# Fitting a two-helix minibinder to a Crp-family regulator

The binder covers a largely helical surface of a Crp-type transcription regulator from Carnobacteriaceae, where aromatic and aliphatic side chains lie among polar and charged ones.

Target sequence: MSKSIQLFDGMTDEQVQTILSKLPSRKYKKNHMLIFEDDPIEKIYIIKSGMLKVYRMYEGKELILGFVKKHEVLGEIELFSDGNALSSVEVIEDGEIYYLSQADFTTLLYENKALLKNIFRIYNQRFKALNRQIQNLTFHSVHTRVCRTLLDFIENSETSTDLIIQHTNQSTIASIIGATRESVSKTFKDLQDEKIIALESKKIRILNLSKLEAYANI

Starting binder: DFLRKIIKELAKSAEKLIEIYREPGDENIEKKVELLIQEIELAISNAGLYGDEDLSEILERIRR

This is the structural model for those sequences.
Amino acid sequence: MSKSIQLFDGMTDEQVQTILSKLPSRKYKKNHMLIFEDDPIEKIYIIKSGMLKVYRMYEGKELILGFVKKHEVLGEIELFSDGNALSSVEVIEDGEIYYLSQADFTTLLYENKALLKNIFRIYNQRFKALNRQIQNLTFHSVHTRVCRTLLDFIENSETSTDLIIQHTNQSTIASIIGATRESVSKTFKDLQDEKIIALESKKIRILNLSKLEAYANI
Amino acid sequence: DFLRKIIKELAKSAEKLIEIYREPGDENIEKKVELLIQEIELAISNAGLYGDEDLSEILERIRR
């Protein structure tokens, strides 16, 4: 989990607060659509709090490309590509978002050469996430993709240090891996039957990490 | 085809970032540029987009 705003990593707290104090911000409720795919993008968004999902509609189904949370940024890619939004972005946990105009972002980068390293790192992270998603969709069965996604939740969650996954469900996992709800449900049943996971009230407990890792080809 | 769109737009965006901010002789920036090139090449390979002329041209321009 990021400890500071990605874009401003390496700056002092005072420098960051000076910048943020000049930015407009707005609060957003769960289910608010921040960006619709193909819309023109004219701003960079910096997440103060909450969580958002990034997705596209493909053949009538939602394909989740990733999640964006506190201290992360959105919109930087479209800024340089002359393109419209590559994805839709929906608020999934109430939060607050800073807005940074294209002009202000450009000025900020020119004035703060150190931020250039941060932007390149953000781009590398975006490409790595994209490559992981491509590999999942191209080379892995639904069974393998479910197992890999469960491991991702364990590794990337603030609350999953004890092999318990919260704040997700089978429908969300289906959208992440590009599969039907029914095939994910079948995989969950298989994993439960093998005593690899247990479903508890609003939680998924990993009972056998070694087998889960083996099924994820790790 | 949506993977092609996403990969192309991401690569075009990276190219423009490099054009604006690359400084010849800055080894730290050049290492980051090389990492981006590697990730773009991996995306092309994973998505089966070998021979896409736009992506090839983007990579050639970045390597200059």

All structures and outcomes here are computed, and none has been tested experimentally. Each candidate is compared with the parent sequence, the best design so far. Mutations are always in the binder, and the residues they contact belong to the target.

## Ile20Phe

Ile20, in the binder's first helix, rests against Phe80. What does an aromatic ring do here?

Prediction: The mutation is neutral and is not kept. The ring meets Tyr110 instead of Phe80, apparently an even trade.

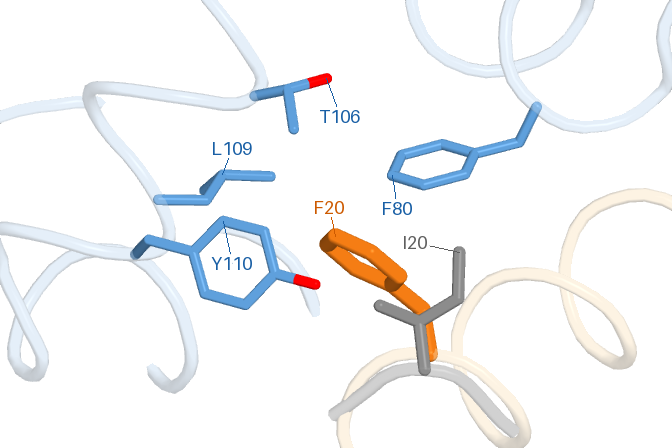
Ile20Phe near target Phe80 and Tyr110, with the old side chain gray, the new one orange and target residues blue. The close-ups each come from a single predicted structure, whose polar contacts are dashed; some don't hold up in repeat predictions, and the text doesn't count them.

## Ile7Tyr and Lys16Met

In the first helix, Ile7 touches Ile134, while Lys16 lies against Phe80 and pairs with Asp82. How do tyrosine and methionine compare?

Prediction: This candidate ranks far lower, with no reliable binding pose. Crowding at position 7 or loss of the charge pair could be responsible.

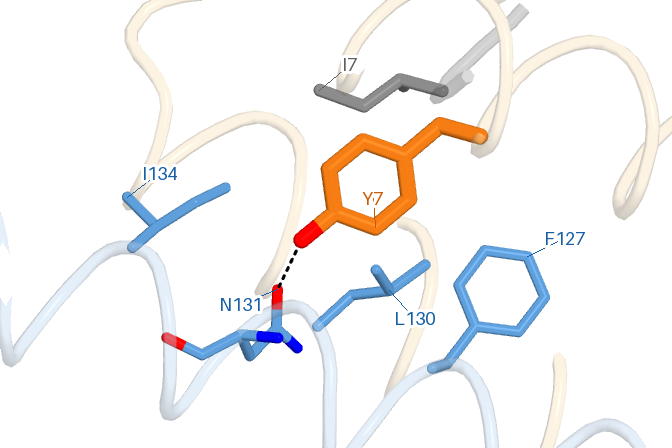
Ile7Tyr with target Phe127, Leu130, Asn131 and Ile134.

## Phe2Tyr and Glu9Asp

Phe2 contacts Arg56, Tyr58 and Leu63, and Glu9 touches Leu86. Do these conservative swaps matter?

Prediction: The pair is neutral, so the parent sequence stays. Tyr2 loses Arg56 but keeps its other partners, and Asp9 still reaches Leu86 with the same charge.

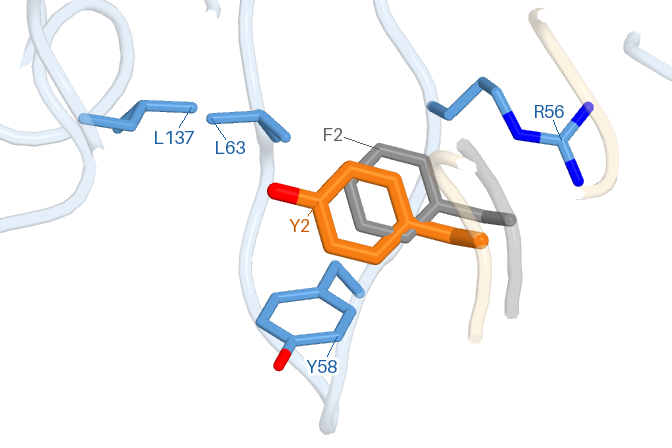
Phe2Tyr with target Arg56, Tyr58 and Leu63.

## Ala43Phe

Ala43, in the second helix, makes a backbone hydrogen bond with Asn131. What follows from enlarging it?

Prediction: Binding is expected to weaken. Phe43 keeps that bond and presses on Asn131 and Ile134, but binder Ile7 and Asn46 lose Ile134, suggesting that the ring displaces its neighbors.

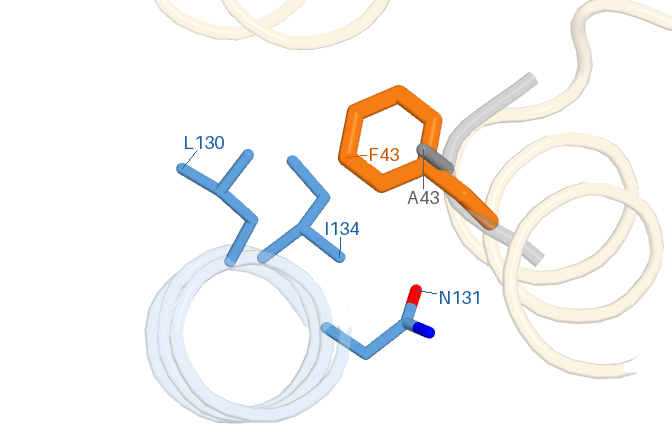
Ala43Phe with target Leu130, Asn131 and Ile134.

## Glu9Lys

Glu9 leans on Leu86, in a target loop. What happens when its charge is reversed?

Prediction: The candidate is expected to be a stronger binder and becomes the parent sequence. Lys9 keeps Leu86, forms a salt bridge with Asp82 and hydrogen-bonds to the Asn84 backbone. This acidic loop probably favors a positive partner, even though binder Lys5 loses its bridge to Asp38.

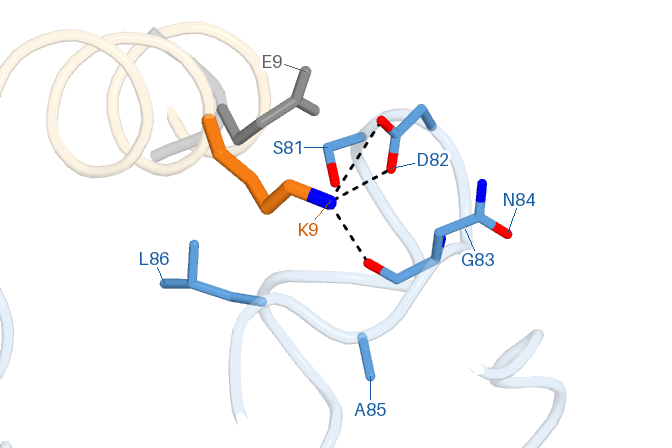
Glu9Lys with target Asp82, Asn84 and Leu86.

## Lys5Glu, Ile7Met and Ala43Leu

Lys5 sits near the like-charged Arg56, Ile7 contacts Ile134, and the Ala43 backbone bonds to Asn131. How does a charge reversal combine with longer nonpolar side chains?

Prediction: The combination is strongly deleterious, and no dependable pose emerges. Leu43 may crowd the site as phenylalanine seemed to, but its effect cannot be separated from the others.

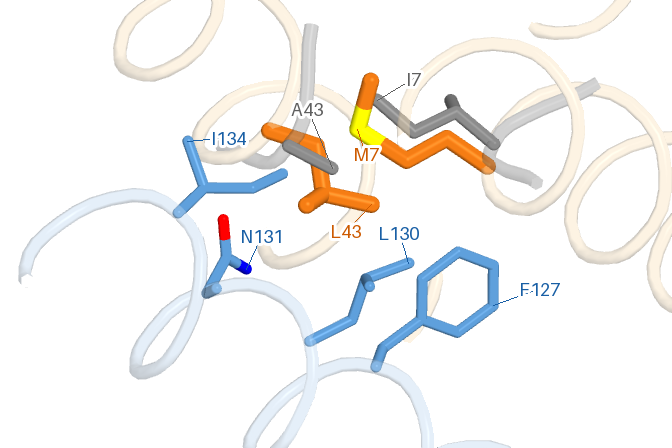
Ala43Leu and Ile7Met with target Phe127, Leu130, Asn131 and Ile134.

## Lys9Arg, Ser13Pro and Ala47Tyr

Lys9 engages Asp82, Asn84 and Leu86. Ser13 hydrogen-bonds to Tyr123 and the Ile77 backbone, and Ala47 only grazes Ile134. What comes of replacing all three?

Prediction: This is a poorer predicted binder. Tyr47 settles against Ile134, but Arg9 trades Asp82 for Asp38 and approaches the positive Arg56. Pro13 loses the serine's hydrogen bonds and may also strain the helix.

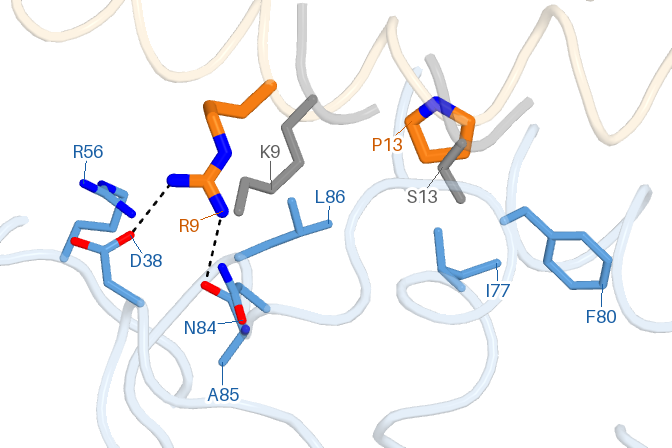
Lys9Arg and Ser13Pro with target Asp38, Arg56, Ile77, Phe80 and Leu86.

## Ile7Phe, Ile40Trp and Asn46Leu

Ile7 meets Ile134, Ile40 meets Phe127, and Asn46 touches Ile134 and Phe139. What does more hydrophobic bulk bring?

Prediction: The candidate ranks much lower, and its placement on the target is uncertain. Overfilling is plausible, though no single mutation can be blamed.

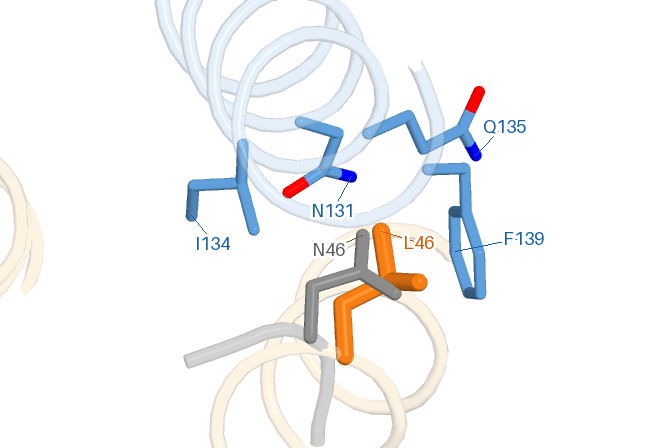
Asn46Leu with target Asn131, Ile134, Gln135 and Phe139.

## Ile40Ala

Ile40 lies against Phe127. How does a smaller side chain fare?

Prediction: Trimming it is predicted to weaken binding. Ala40 still touches Phe127, but binder Ile7 loses Ile134 and Ser13 loses its bond to Tyr123. Isoleucine may help seat both helices.

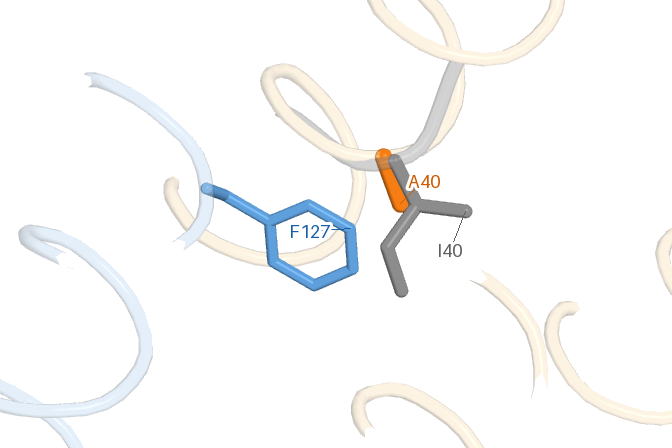
Ile40Ala with target Phe127.

## Ile6Val and Lys32Glu

Ile6 contacts Arg56, Leu86 and Leu130, while Lys32, in the second helix, lies on Phe120. What do a shorter branch and an opposite charge do?

Prediction: Together they are beneficial, and both enter the parent sequence. Val6 retains only Leu130. Glu32 keeps Phe120 and adds a salt bridge with Arg121 and hydrogen bonds with Asn124. Charge matching is a likely explanation, although neither mutation is tried alone.

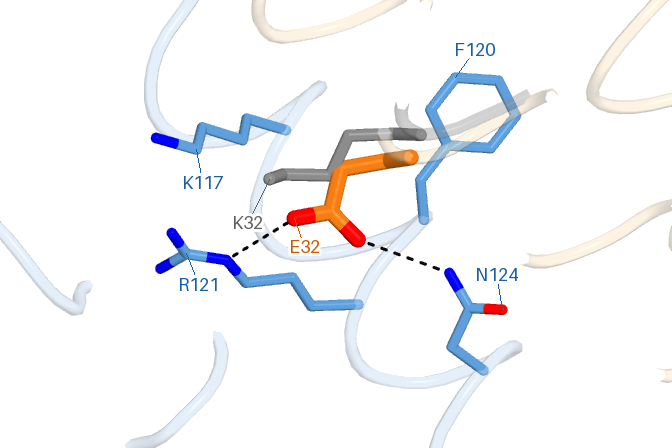
Lys32Glu with target Lys117, Phe120, Arg121 and Asn124.

## Ser13Asn, Leu42Phe and Ala43Ser

Ser13 bonds to Tyr123 and the Ile77 backbone, Leu42 touches Asn131, and Ala43 contacts Phe127 and Asn131. How does this set compare?

Prediction: A much weaker binder is expected. Asn13 bonds to Ser81 in place of Tyr123, Phe42 adds Gln135, and Ser43 loses Phe127. Disturbed contacts with the target's aromatic rings may outweigh the additions.

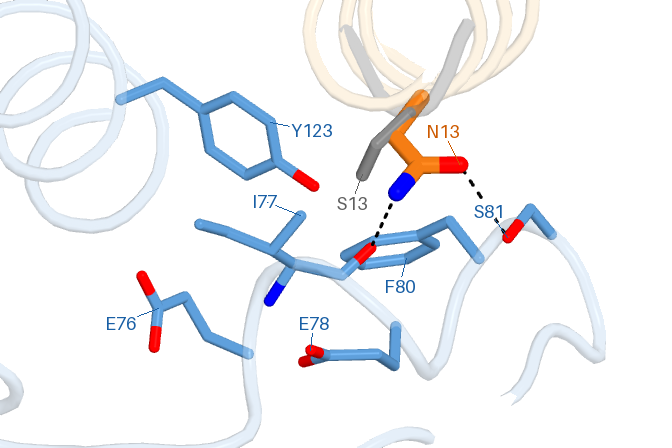
Ser13Asn with target Ile77, Phe80, Ser81 and Tyr123.

## Lys16Tyr

In the current parent sequence, Lys16 rests on Phe80. What does tyrosine make of this spot?

Prediction: The mutation ranks lower. Tyr16 touches Phe80 without finding new partners, and binder Ile20 loses Phe80, perhaps nudged aside by the ring.

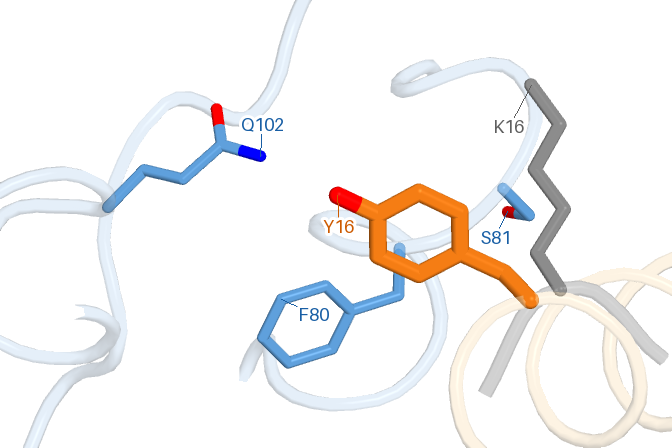
Lys16Tyr with target Phe80, Ser81 and Gln102.

## Ala11Ile and Leu17Glu

Ala11 brushes Phe127, and Leu17 nestles among Phe80, Ile119, Phe120 and Tyr123. What results from enlarging one and charging the other?

Prediction: The pair is predicted to weaken binding greatly. Ile11 gains firmer contact with Phe127, and Glu17 keeps the leucine's neighbors. Burying a carboxylate in this oily pocket is the likelier cost, though it is not isolated.

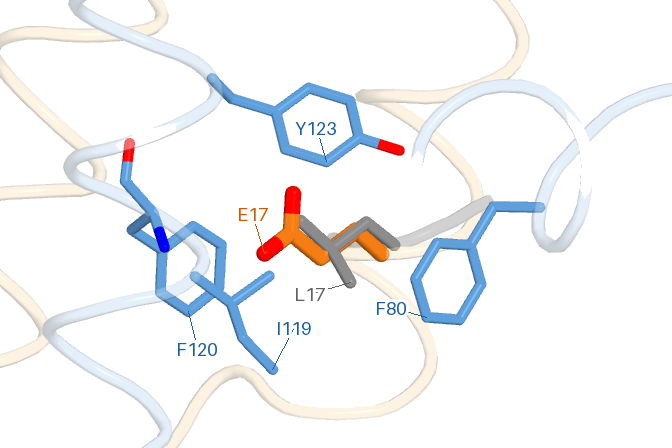
Leu17Glu with target Phe80, Ile119, Phe120 and Tyr123.

## Glu23Leu and Val33Pro

Glu23 forms a salt bridge with Lys113, and Val33 touches Phe120. How do leucine and proline serve here?

Prediction: This is a far poorer predicted binder. Leu23 gives up the bridge and meets Tyr110, Pro33 stays on Phe120, and binder Leu17 loses Phe80. Proline lacks the backbone hydrogen a helix needs, so distortion may add to the cost of the lost charge pair.

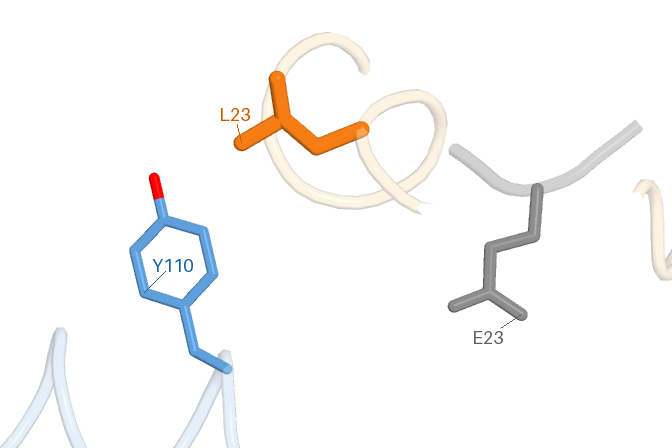
Glu23Leu beside target Tyr110, with the old binder laid onto the new pose.

## Lys16Ser

Lys16 still lies against Phe80. What changes with a small polar residue?

Prediction: The mutation is neutral and is not carried forward. Ser16 keeps Phe80 and hydrogen-bonds to its backbone, which may offset the shorter side chain.

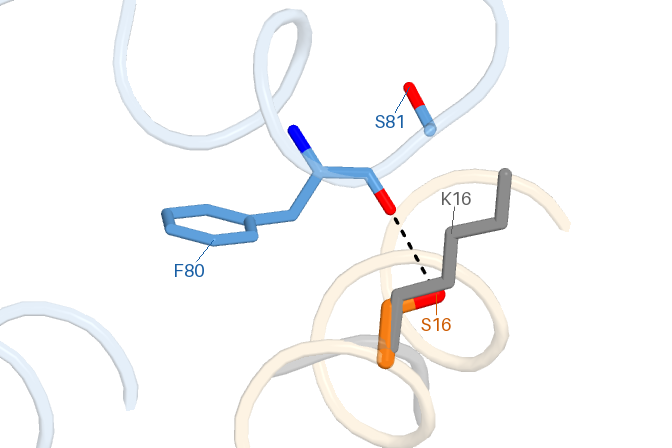
Lys16Ser with target Phe80 and Ser81.

## Lys16Tyr, Pro24Leu and Ile29Leu

Lys16 contacts Phe80, Pro24 at the end of the first helix has no lasting partner, and Ile29 touches Leu116 and Phe120. What do these mutations do together?

Prediction: They are predicted to strengthen binding, and all are kept. Tyr16 stays on Phe80 and hydrogen-bonds to Gln102 and Thr106, Leu24 meets Tyr110, and Leu29 adds Lys117. Since Lys16Tyr alone ranks lower, the gain depends on one or both companions, which may let the tyrosine reach these partners.

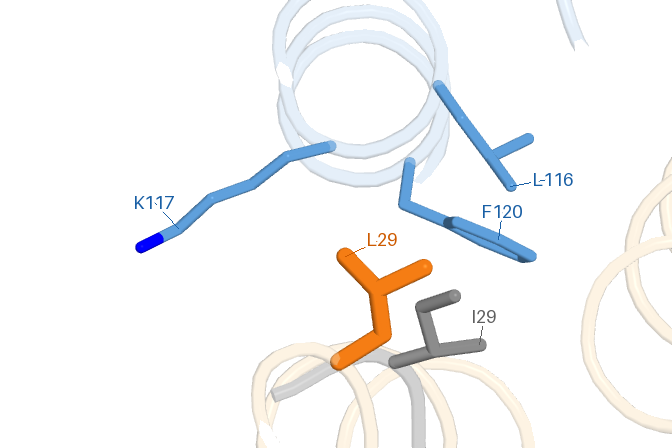
Ile29Leu with target Leu116, Lys117 and Phe120.

## The resulting design

That last candidate is the best overall. It carries Ile6Val, Glu9Lys, Lys16Tyr, Pro24Leu, Ile29Leu and Lys32Glu, and ranks far higher than the start, with a confidently modelled interface.

Final binder: DFLRKVIKKLAKSAEYLIEIYRELGDENLEKEVELLIQEIELAISNAGLYGDEDLSEILERIRR

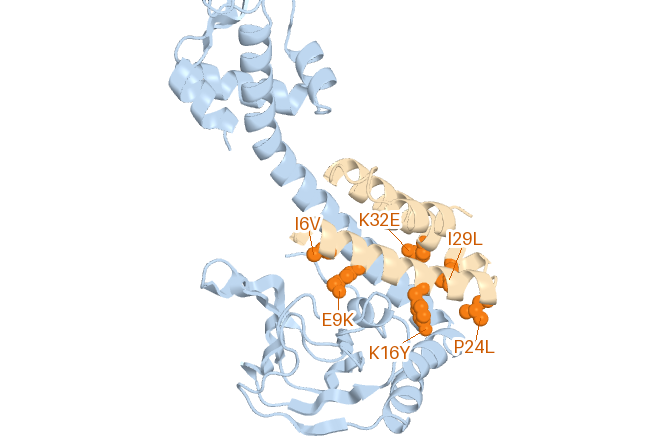
The final complex, with the target pale blue, the binder pale orange and side chains that differ from the start as orange spheres.

## What this target wants from a binder

The predictions favor a nonpolar center. Binder Leu10, Leu17, Leu29, Val33, Leu36 and Ile40 cover a patch formed by target Ile77, Phe80, Leu116, Phe120, Tyr123 and Phe127. Small residues fit alongside, with binder Ser13 bonding to target Tyr123 and binder Ala43 lying against target Phe127 and Asn131.

At the rim, they favor complementary partners: lysine at binder position 9 for target Asp82 and, less certainly, glutamate at 32 near target Arg121 and Asn124. Binder Glu39 hydrogen-bonds to target Asn131. Tyrosine at 16 is favored only as tried with leucines at 24 and 29.

They disfavor phenylalanine at binder position 43 and alanine at 40. Replacing Ile7, charging position 17 and placing proline within either helix also look risky, though that evidence comes only from combined mutations.